Side-chain edits to an antibody Fv against an acyl carrier protein

The target was the acyl carrier protein of Xanthocytophaga.

Target sequence: MSQILQQLREILKEHFLIQSSVVQPSKTFESDLGMSSLEFTELVVYLEDTYNIQLSDMDLSRVRNVRDLIWCVEQTVK

Starting Fv, with the heavy and light chains each numbered sequentially: VH: QVQLQQSGAEVMKPGASVKISCKGTGYIFTFFVMEWVKQRPGHGLERIGEIGPRKGDSNYNEKFRGKATFTADKSSKTAYMQLSSLTSEDSAVYYCARLLTLRPILDYWGQGTSVTVSS VL: DVLMTQTPLSLPVSLGDQASISCRSSQSLLDSDGNTYLEWYLQKPGQSPKLLIYKVSNRFSGVPDRFSGSGSGTDFTLKISRVEAEDLGVYYCFQSGYDPPTFGGGTKLEIK

Predicted complex (target, then binder):
Amino acid sequence: MSQILQQLREILKEHFLIQSSVVQPSKTFESDLGMSSLEFTELVVYLEDTYNIQLSDMDLSRVRNVRDLIWCVEQTVK
Amino acid sequence: QVQLQQSGAEVMKPGASVKISCKGTGYIFTFFVMEWVKQRPGHGLERIGEIGPRKGDSNYNEKFRGKATFTADKSSKTAYMQLSSLTSEDSAVYYCARLLTLRPILDYWGQGTSVTVSS
Amino acid sequence: DVLMTQTPLSLPVSLGDQASISCRSSQSLLDSDGNTYLEWYLQKPGQSPKLLIYKVSNRFSGVPDRFSGSGSGTDFTLKISRVEAEDLGVYYCFQSGYDPPTFGGGTKLEIK
């Protein structure tokens, strides 16, 4: 959980210029973080490379907030 | 410009199988889930299911489990739906539609493929 | 599954009239993130469906401002302030907050 959140904050800051302080589990990628669908897909690619995993597109289609994405990563790395 | 181009109309016999194609151009094909929708006269719109072309994983409406099978070919930017064991209830217009991530809307639709099963 | 019920099934109008189409869901569409994932699509005669409204009230790109959506919880309305000939067709509501996503049965807007 907290390790994945910290990694996500680092990626969002470095590659998407989103400050870590606004990245909270309940925040939505679109409305709160201002990300487009294309930017979100790029974020997923960064996460997959970081953890050397393949996330399910079916699970990703239901992601709205930071907590949802963390859950997808947690289920996949287990 | 985003475009979803579907294969042409099919006239089929009961018990046969048919494969419908949907080619996506004007966007990064692997970045978006493809939905499949059935429309019979008098029955409105009915979701069949979806495929992620990046990994090939699929989710089906339980009503269509065993009836529909999804595949995708990343190199040709084409999604496919196969319908098996055709009956007259499968006679319909079938649409592919692109599902936008984060905002789960069907923003672009194919032109539709008519399947007619005649006995 | 979430049942989406549209009324009326057919709505005859004269050009220039205001039109109002209702959609009711079998359970609240309010998501835990505070959004309501309720969409409206229009299928014109001989065409595929096209998105009009997303998240209850947001017009999709290129949709005229005579279209407006409203509602909350289980009750939703699409209004057309002045019906034009290009607005004729079948309107579908759609919920995408619950699996499986489901369409309403449709409302045909036609000239009386």

All structures and binding outcomes here were predicted by computation, and none was measured in an assay.

The first candidate combined heavy Lys55Asn and heavy Arg103Lys. With these edits, predicted affinity stayed near that of the starting design, which remained the template, the best design so far. Heavy Lys55 had formed a salt bridge with target Glu48 and rested against target Gln54, whereas asparagine only grazed target Gln54 and Asp57. At heavy 103, lysine kept the salt bridge to target Glu30. Apparently either cation could serve there, and the bridge from heavy 55 was dispensable.

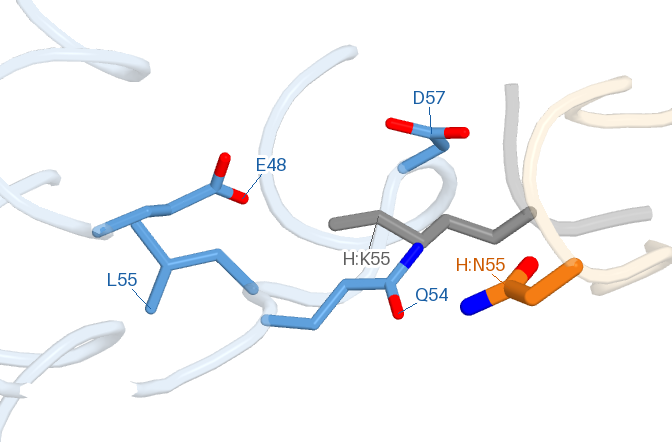
Heavy Lys55Asn is shown near target Glu48, Gln54 and Asp57, with the old side chain gray, the new one orange and target residues blue. The close-ups each come from a single predicted structure, whose polar contacts are dashed; the text goes by what most predictions agree on, which may be fewer bonds.

Once heavy Phe31His and heavy Pro104Met were introduced, binding was expected to stay about level with the template, and neither edit was kept. Heavy Phe31 had lain against target Leu38 and Thr41, but the smaller, more polar histidine retained only Thr41. Methionine kept the proline's contact with target Arg64 and also reached target Arg62. A small loss and a small gain may have cancelled, or neither may have mattered.

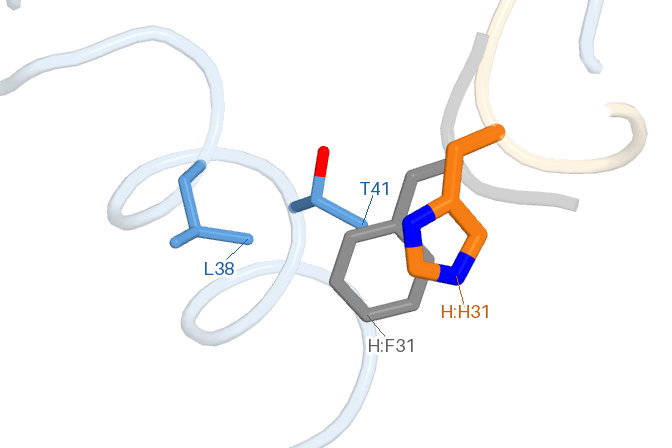
Heavy Phe31His is shown beside target Leu38 and Thr41.

The predicted outcome of heavy Gly52Pro with heavy Thr101Gln was a greatly destabilized complex. In the template, heavy Gly52 sat just within reach of target Asp57 and Met58, and heavy Thr101 made a backbone hydrogen bond to target Ser37. The candidate could not be placed reliably on the target, so its contacts were unknown. Proline restricts the backbone far more than glycine and may have distorted the second heavy loop, though the glutamine could also have contributed.

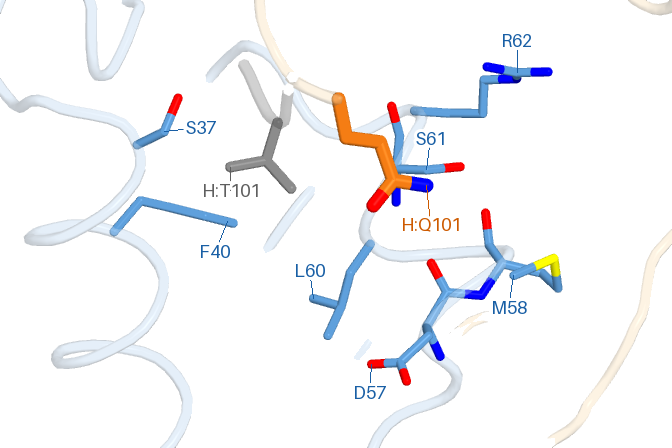
Heavy Thr101Gln is overlaid on the template's pose, near target Ser37, Phe40 and Leu60.

Carrying heavy Glu50Phe and heavy Gly52Tyr, the next candidate was predicted to be a far weaker binder than the template. Heavy Glu50 had touched target Met58 and paired with target Arg62, a salt bridge that phenylalanine cannot make. No dependable binding geometry emerged. Two added aromatic rings could plausibly have crowded the surface around target Met58, but their effects could not be separated.

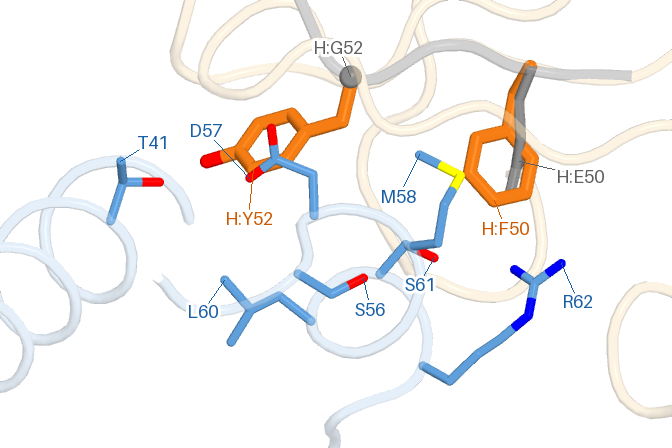
Heavy Glu50Phe and Gly52Tyr are overlaid on the template's pose, near target Asp57, Met58 and Arg62.

The candidate with heavy Phe32Tyr and heavy Thr101Asn was a keeper, predicted to bind better, and became the template. Asparagine preserved the backbone hydrogen bond to target Ser37, while also packing against target Phe40 and hydrogen bonding to target Thr41. Its amide, both donor and acceptor, seemed well suited to this partly polar helix. Tyrosine brushed target Leu38, where phenylalanine had had no steady partner. The pair prevailed even though the model lost the bridge from heavy Glu50 to target Arg62.

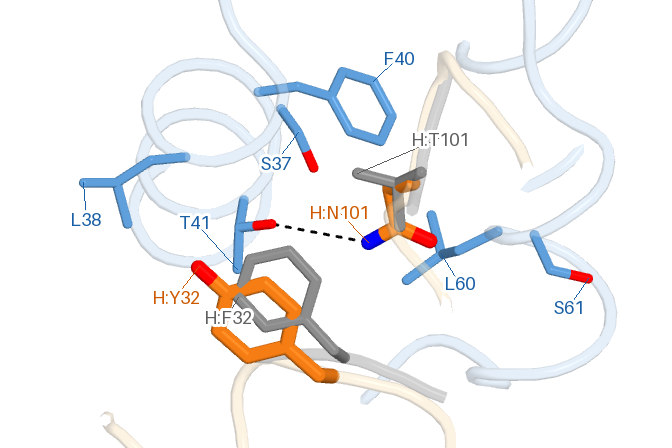
Heavy Thr101Asn and Phe32Tyr are shown with target Ser37, Leu38, Phe40 and Thr41.

With heavy Phe31Trp and heavy Asn59Ala, modelled recognition of the target was about equal to the template's, so the template stood. The larger indole kept target Leu38 and Thr41 and extended along the helix to Glu42 and Val45. Alanine settled against target Met58, which the asparagine had only skimmed. Broader contact did not translate into a better prediction.

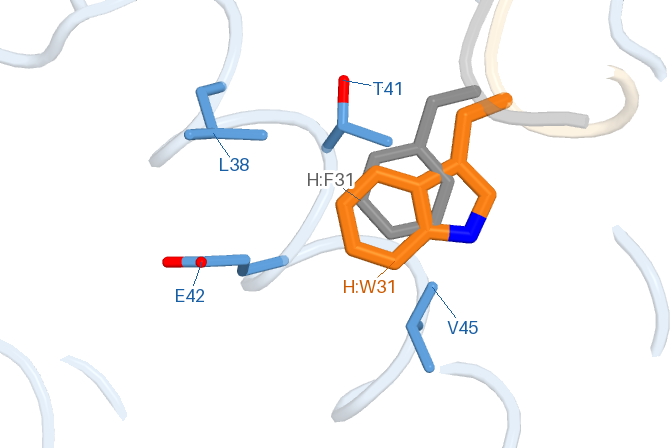
Heavy Phe31Trp is shown with target Leu38, Thr41, Glu42 and Val45.

Where heavy Leu102Gly was made alone, predicted affinity fell steeply. The leucine, in the third heavy loop, had nestled against target Phe29 and Phe40, and with glycine the Fv had no trustworthy placement. This single edit tied the loss to one position. The likely cause was removal of a hydrophobic anchor, perhaps compounded by a more flexible loop.

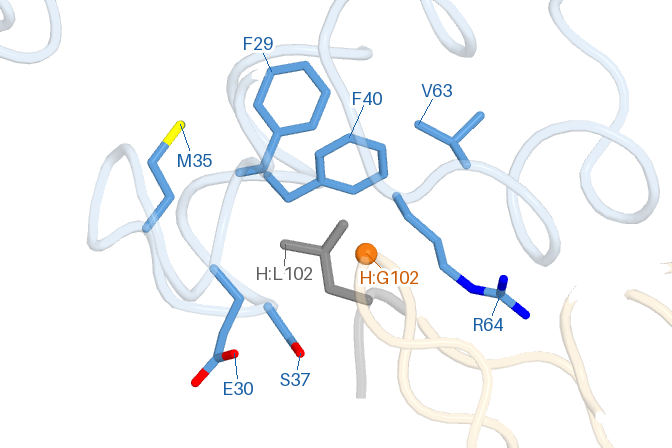
Heavy Leu102Gly is shown among target Phe29, Glu30, Met35 and Phe40.

Once heavy Phe31Trp was considered by itself, binding was expected to remain level with the template, and the edit was set aside. Tryptophan again added target Glu42 and Val45 to the phenylalanine's contacts with Leu38 and Thr41. The helix evidently had room for the larger ring without rewarding it. By comparison, the earlier heavy Asn59Ala had probably been close to neutral too.

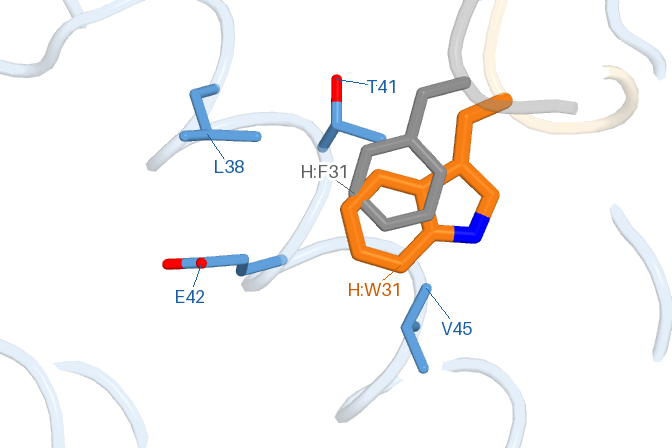
Target Leu38, Thr41, Glu42 and Val45 are drawn around heavy Phe31Trp.

The computed effect of heavy Phe31Met with heavy Gly52Phe was to destabilize the complex severely. Methionine replaced the ring lying on target Leu38 and Thr41, and phenylalanine added bulk where glycine had approached target Asp57 and Met58. The resulting pose was too uncertain to interpret. Proline, tyrosine and phenylalanine at heavy 52 had now all accompanied large losses. This suggested a need for glycine's small size or backbone freedom, although each had come with a second edit.

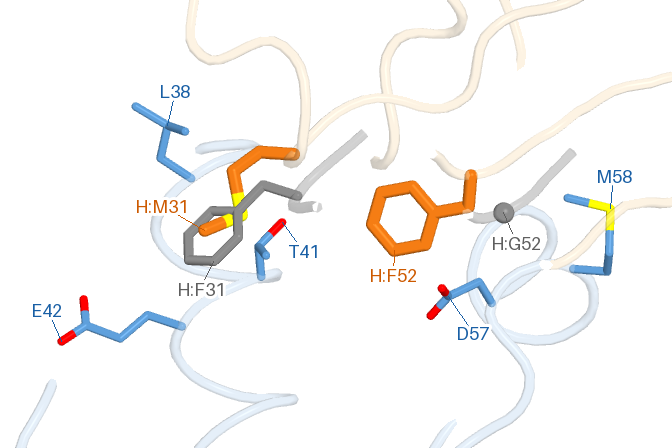
Heavy Phe31Met and Gly52Phe are shown with target Leu38, Thr41, Asp57 and Met58.

Carrying heavy Phe31Ile and heavy Lys55Leu, the Fv was predicted to be a weaker binder than the template. Isoleucine held target Thr41 but lost Leu38. Leucine still leaned on target Gln54 but could not replace the lysine's hydrogen bond to that residue's backbone. Either loss might have mattered, and the return of the bridge between heavy Glu50 and target Arg62 did not rescue the candidate.

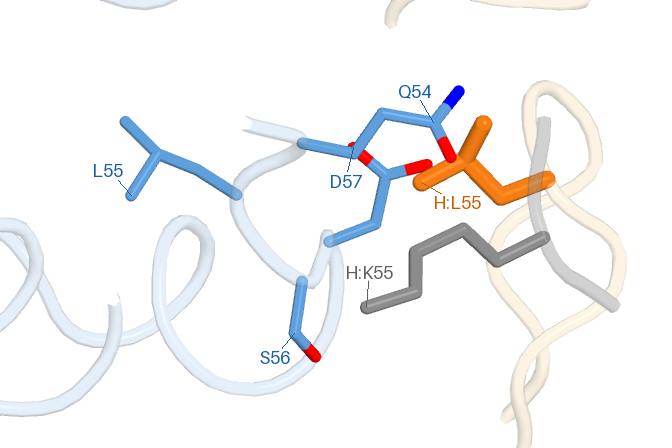
Heavy Lys55Leu is shown beside target Gln54, Leu55, Ser56 and Asp57.

The candidate with heavy Arg54Tyr and heavy Pro104Arg was dropped, being predicted to bind far worse. Heavy Arg54 had formed salt bridges with target Glu48 and Asp57 and a hydrogen bond to the backbone of target Leu55. Tyrosine offered hydrogen bonds to target Gln54 and Asp57, but no charge. The new heavy Arg104 bonded to the backbone of target Ser61, yet lay close to target Arg62 and Arg64. The pair therefore probably removed attraction at an acidic patch while adding repulsion at a basic one.

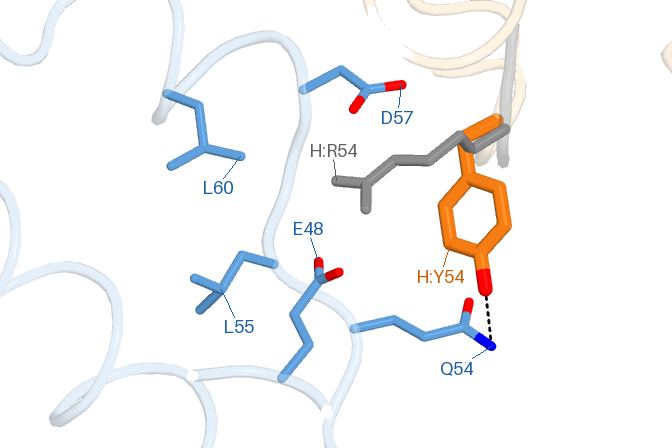
Heavy Arg54Tyr is shown with target Glu48, Gln54, Leu55 and Asp57.

In the light Ser32Asp candidate, predicted recognition improved over the template, and the edit was carried forward. Neither serine nor aspartate touched the target steadily, so direct contacts did not explain the gain. Nearby, light Asp33 gained a hydrogen bond to target Asn65 and light Tyr37 packed against target Arg64, while heavy Asn101 lost its bond to target Thr41. A shift of the first light loop, or longer-range attraction to the target's arginines, was a possible reason.

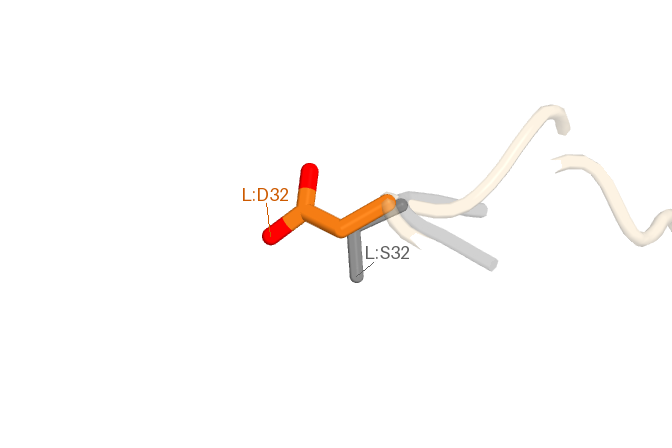
Light Ser32Asp is shown with no target residue near enough to be drawn.

Where heavy Leu102Phe and light Asp33Met were made, computed affinity dropped sharply. Phenylalanine kept the leucine's partners, target Phe29 and Phe40, and spread onto Glu30, Met35, Ser36 and Ser37, but heavy Asn101 lost its backbone hydrogen bond to target Ser37. Methionine exchanged the aspartate's contacts with target Thr28 and Asn65 for Pro25, Ser26 and Arg67, and light Asn35 lost its bond to target Ser31. The larger side chains may have gained contact by displacing well-aligned polar groups.

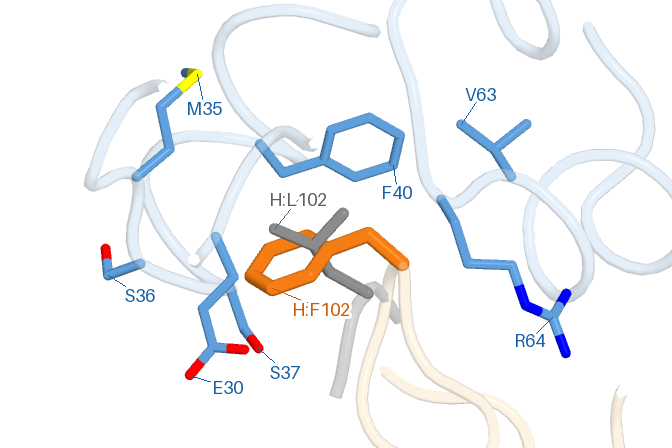
Heavy Leu102Phe is shown among target Glu30, Met35, Ser36, Ser37 and Phe40.

Once heavy Tyr32Phe and heavy Asn101Thr restored the starting residues, binding was expected to decrease relative to the template. Threonine kept the backbone bond to target Ser37 but gave up the packing against Phe40, and phenylalanine grazed target Ser37 instead of Leu38. This supported the tyrosine and asparagine pair without separating them. Because the template already lacked the hydrogen bond to target Thr41, that bond was unlikely to be the pair's whole advantage.

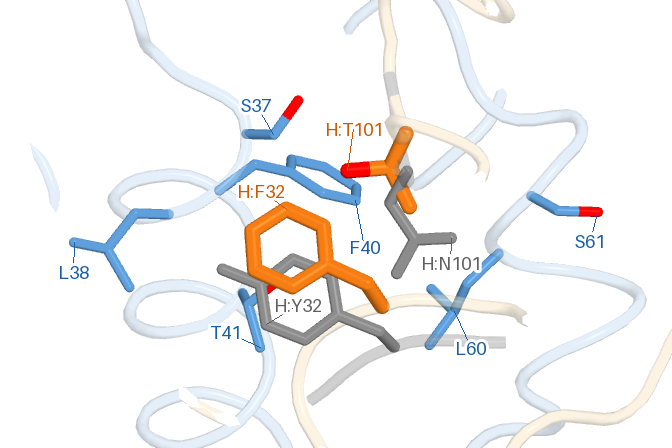
Heavy Asn101Thr and Tyr32Phe are shown with target Ser37, Leu38, Phe40 and Thr41.

The modelled outcome of heavy Leu100Arg was a much less stable complex. Leucine had rested on target Ser37, whereas arginine formed a salt bridge with target Glu30. Heavy Asn101 regained its bond to target Thr41 but lost its backbone bond to Ser37, and heavy Arg103 stopped packing against target Glu30. A new salt bridge seemingly could not pay for disturbing the loop, especially at a glutamate that already had cationic partners.

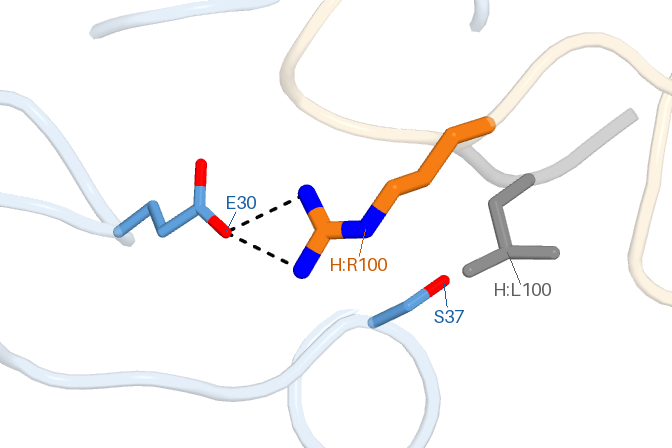
Heavy Leu100Arg is shown with target Glu30 and Ser37.

Carrying heavy Phe31Trp and heavy Lys55Tyr, the Fv was predicted to be a stronger binder than the template and replaced it. Tryptophan here touched only target Leu38 and Thr41, as phenylalanine had. Tyrosine kept the lysine's packing against target Gln54 and added a hydrogen bond to target Glu48, a combination well suited to a ring tipped with a hydroxyl. Since tryptophan alone had been neutral on an earlier template, tyrosine was the likelier contributor, although it was never tested alone.

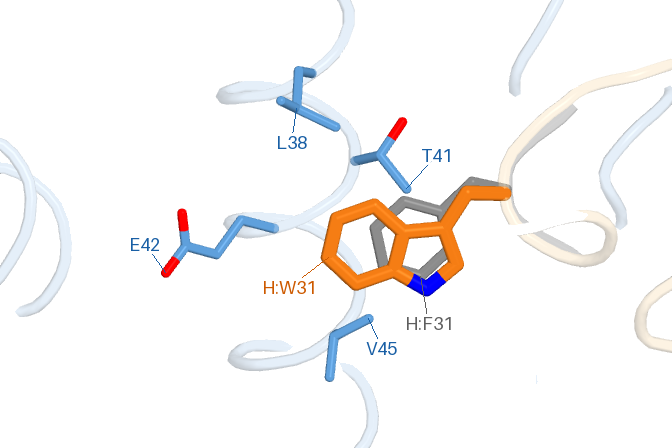
Heavy Phe31Trp is drawn alongside target Leu38, Thr41, Glu42 and Val45.

That candidate was the best overall and was predicted to bind far better than the start, with a confidently modelled interface. It carried heavy Phe31Trp, Phe32Tyr, Lys55Tyr and Thr101Asn, together with light Ser32Asp.

Final Fv: VH: QVQLQQSGAEVMKPGASVKISCKGTGYIFTWYVMEWVKQRPGHGLERIGEIGPRYGDSNYNEKFRGKATFTADKSSKTAYMQLSSLTSEDSAVYYCARLLNLRPILDYWGQGTSVTVSS VL: DVLMTQTPLSLPVSLGDQASISCRSSQSLLDDDGNTYLEWYLQKPGQSPKLLIYKVSNRFSGVPDRFSGSGSGTDFTLKISRVEAEDLGVYYCFQSGYDPPTFGGGTKLEIK

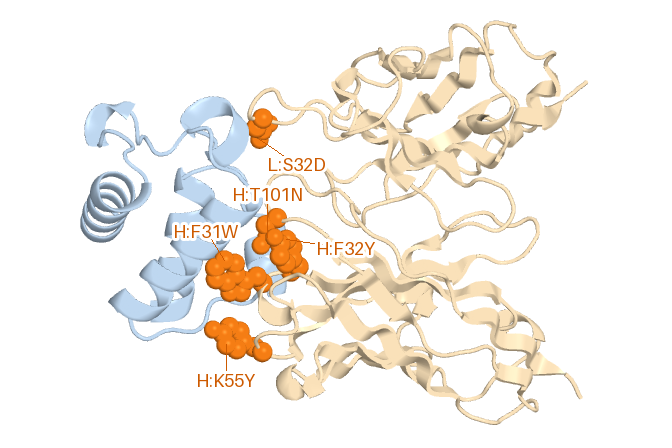
The whole final complex is shown with the target pale blue, the binder pale orange and side chains that differ from the start as orange spheres.

Taken together, the predictions favored a third heavy loop built around two leucines, heavy Leu100 on target Ser37 and heavy Leu102 on target Phe29 and Phe40. Single edits gave the clearest evidence for these. Between them, asparagine at heavy 101 was preferred in company with tyrosine at heavy 32. Either phenylalanine or tryptophan at heavy 31 covered target Leu38 and Thr41, and tyrosine at heavy 55 appeared to suit target Glu48 and Gln54.

Around this packing, the predictions favored matched charges: heavy Arg54 facing target Glu48 and Asp57, a cation at heavy 103 facing target Glu30, and aspartate at light 32, which apparently acted indirectly. Heavy Glu50 and light Asp99 paired with target Arg62 in the final model, though neither was tested alone. The choices to avoid were glycine at heavy 102 and arginine at heavy 100 and, on the weaker evidence of paired edits, bulky or rigid replacements for heavy Gly52, a positive charge at heavy 104, and larger side chains that added contact at the cost of the backbone hydrogen bond to target Ser37.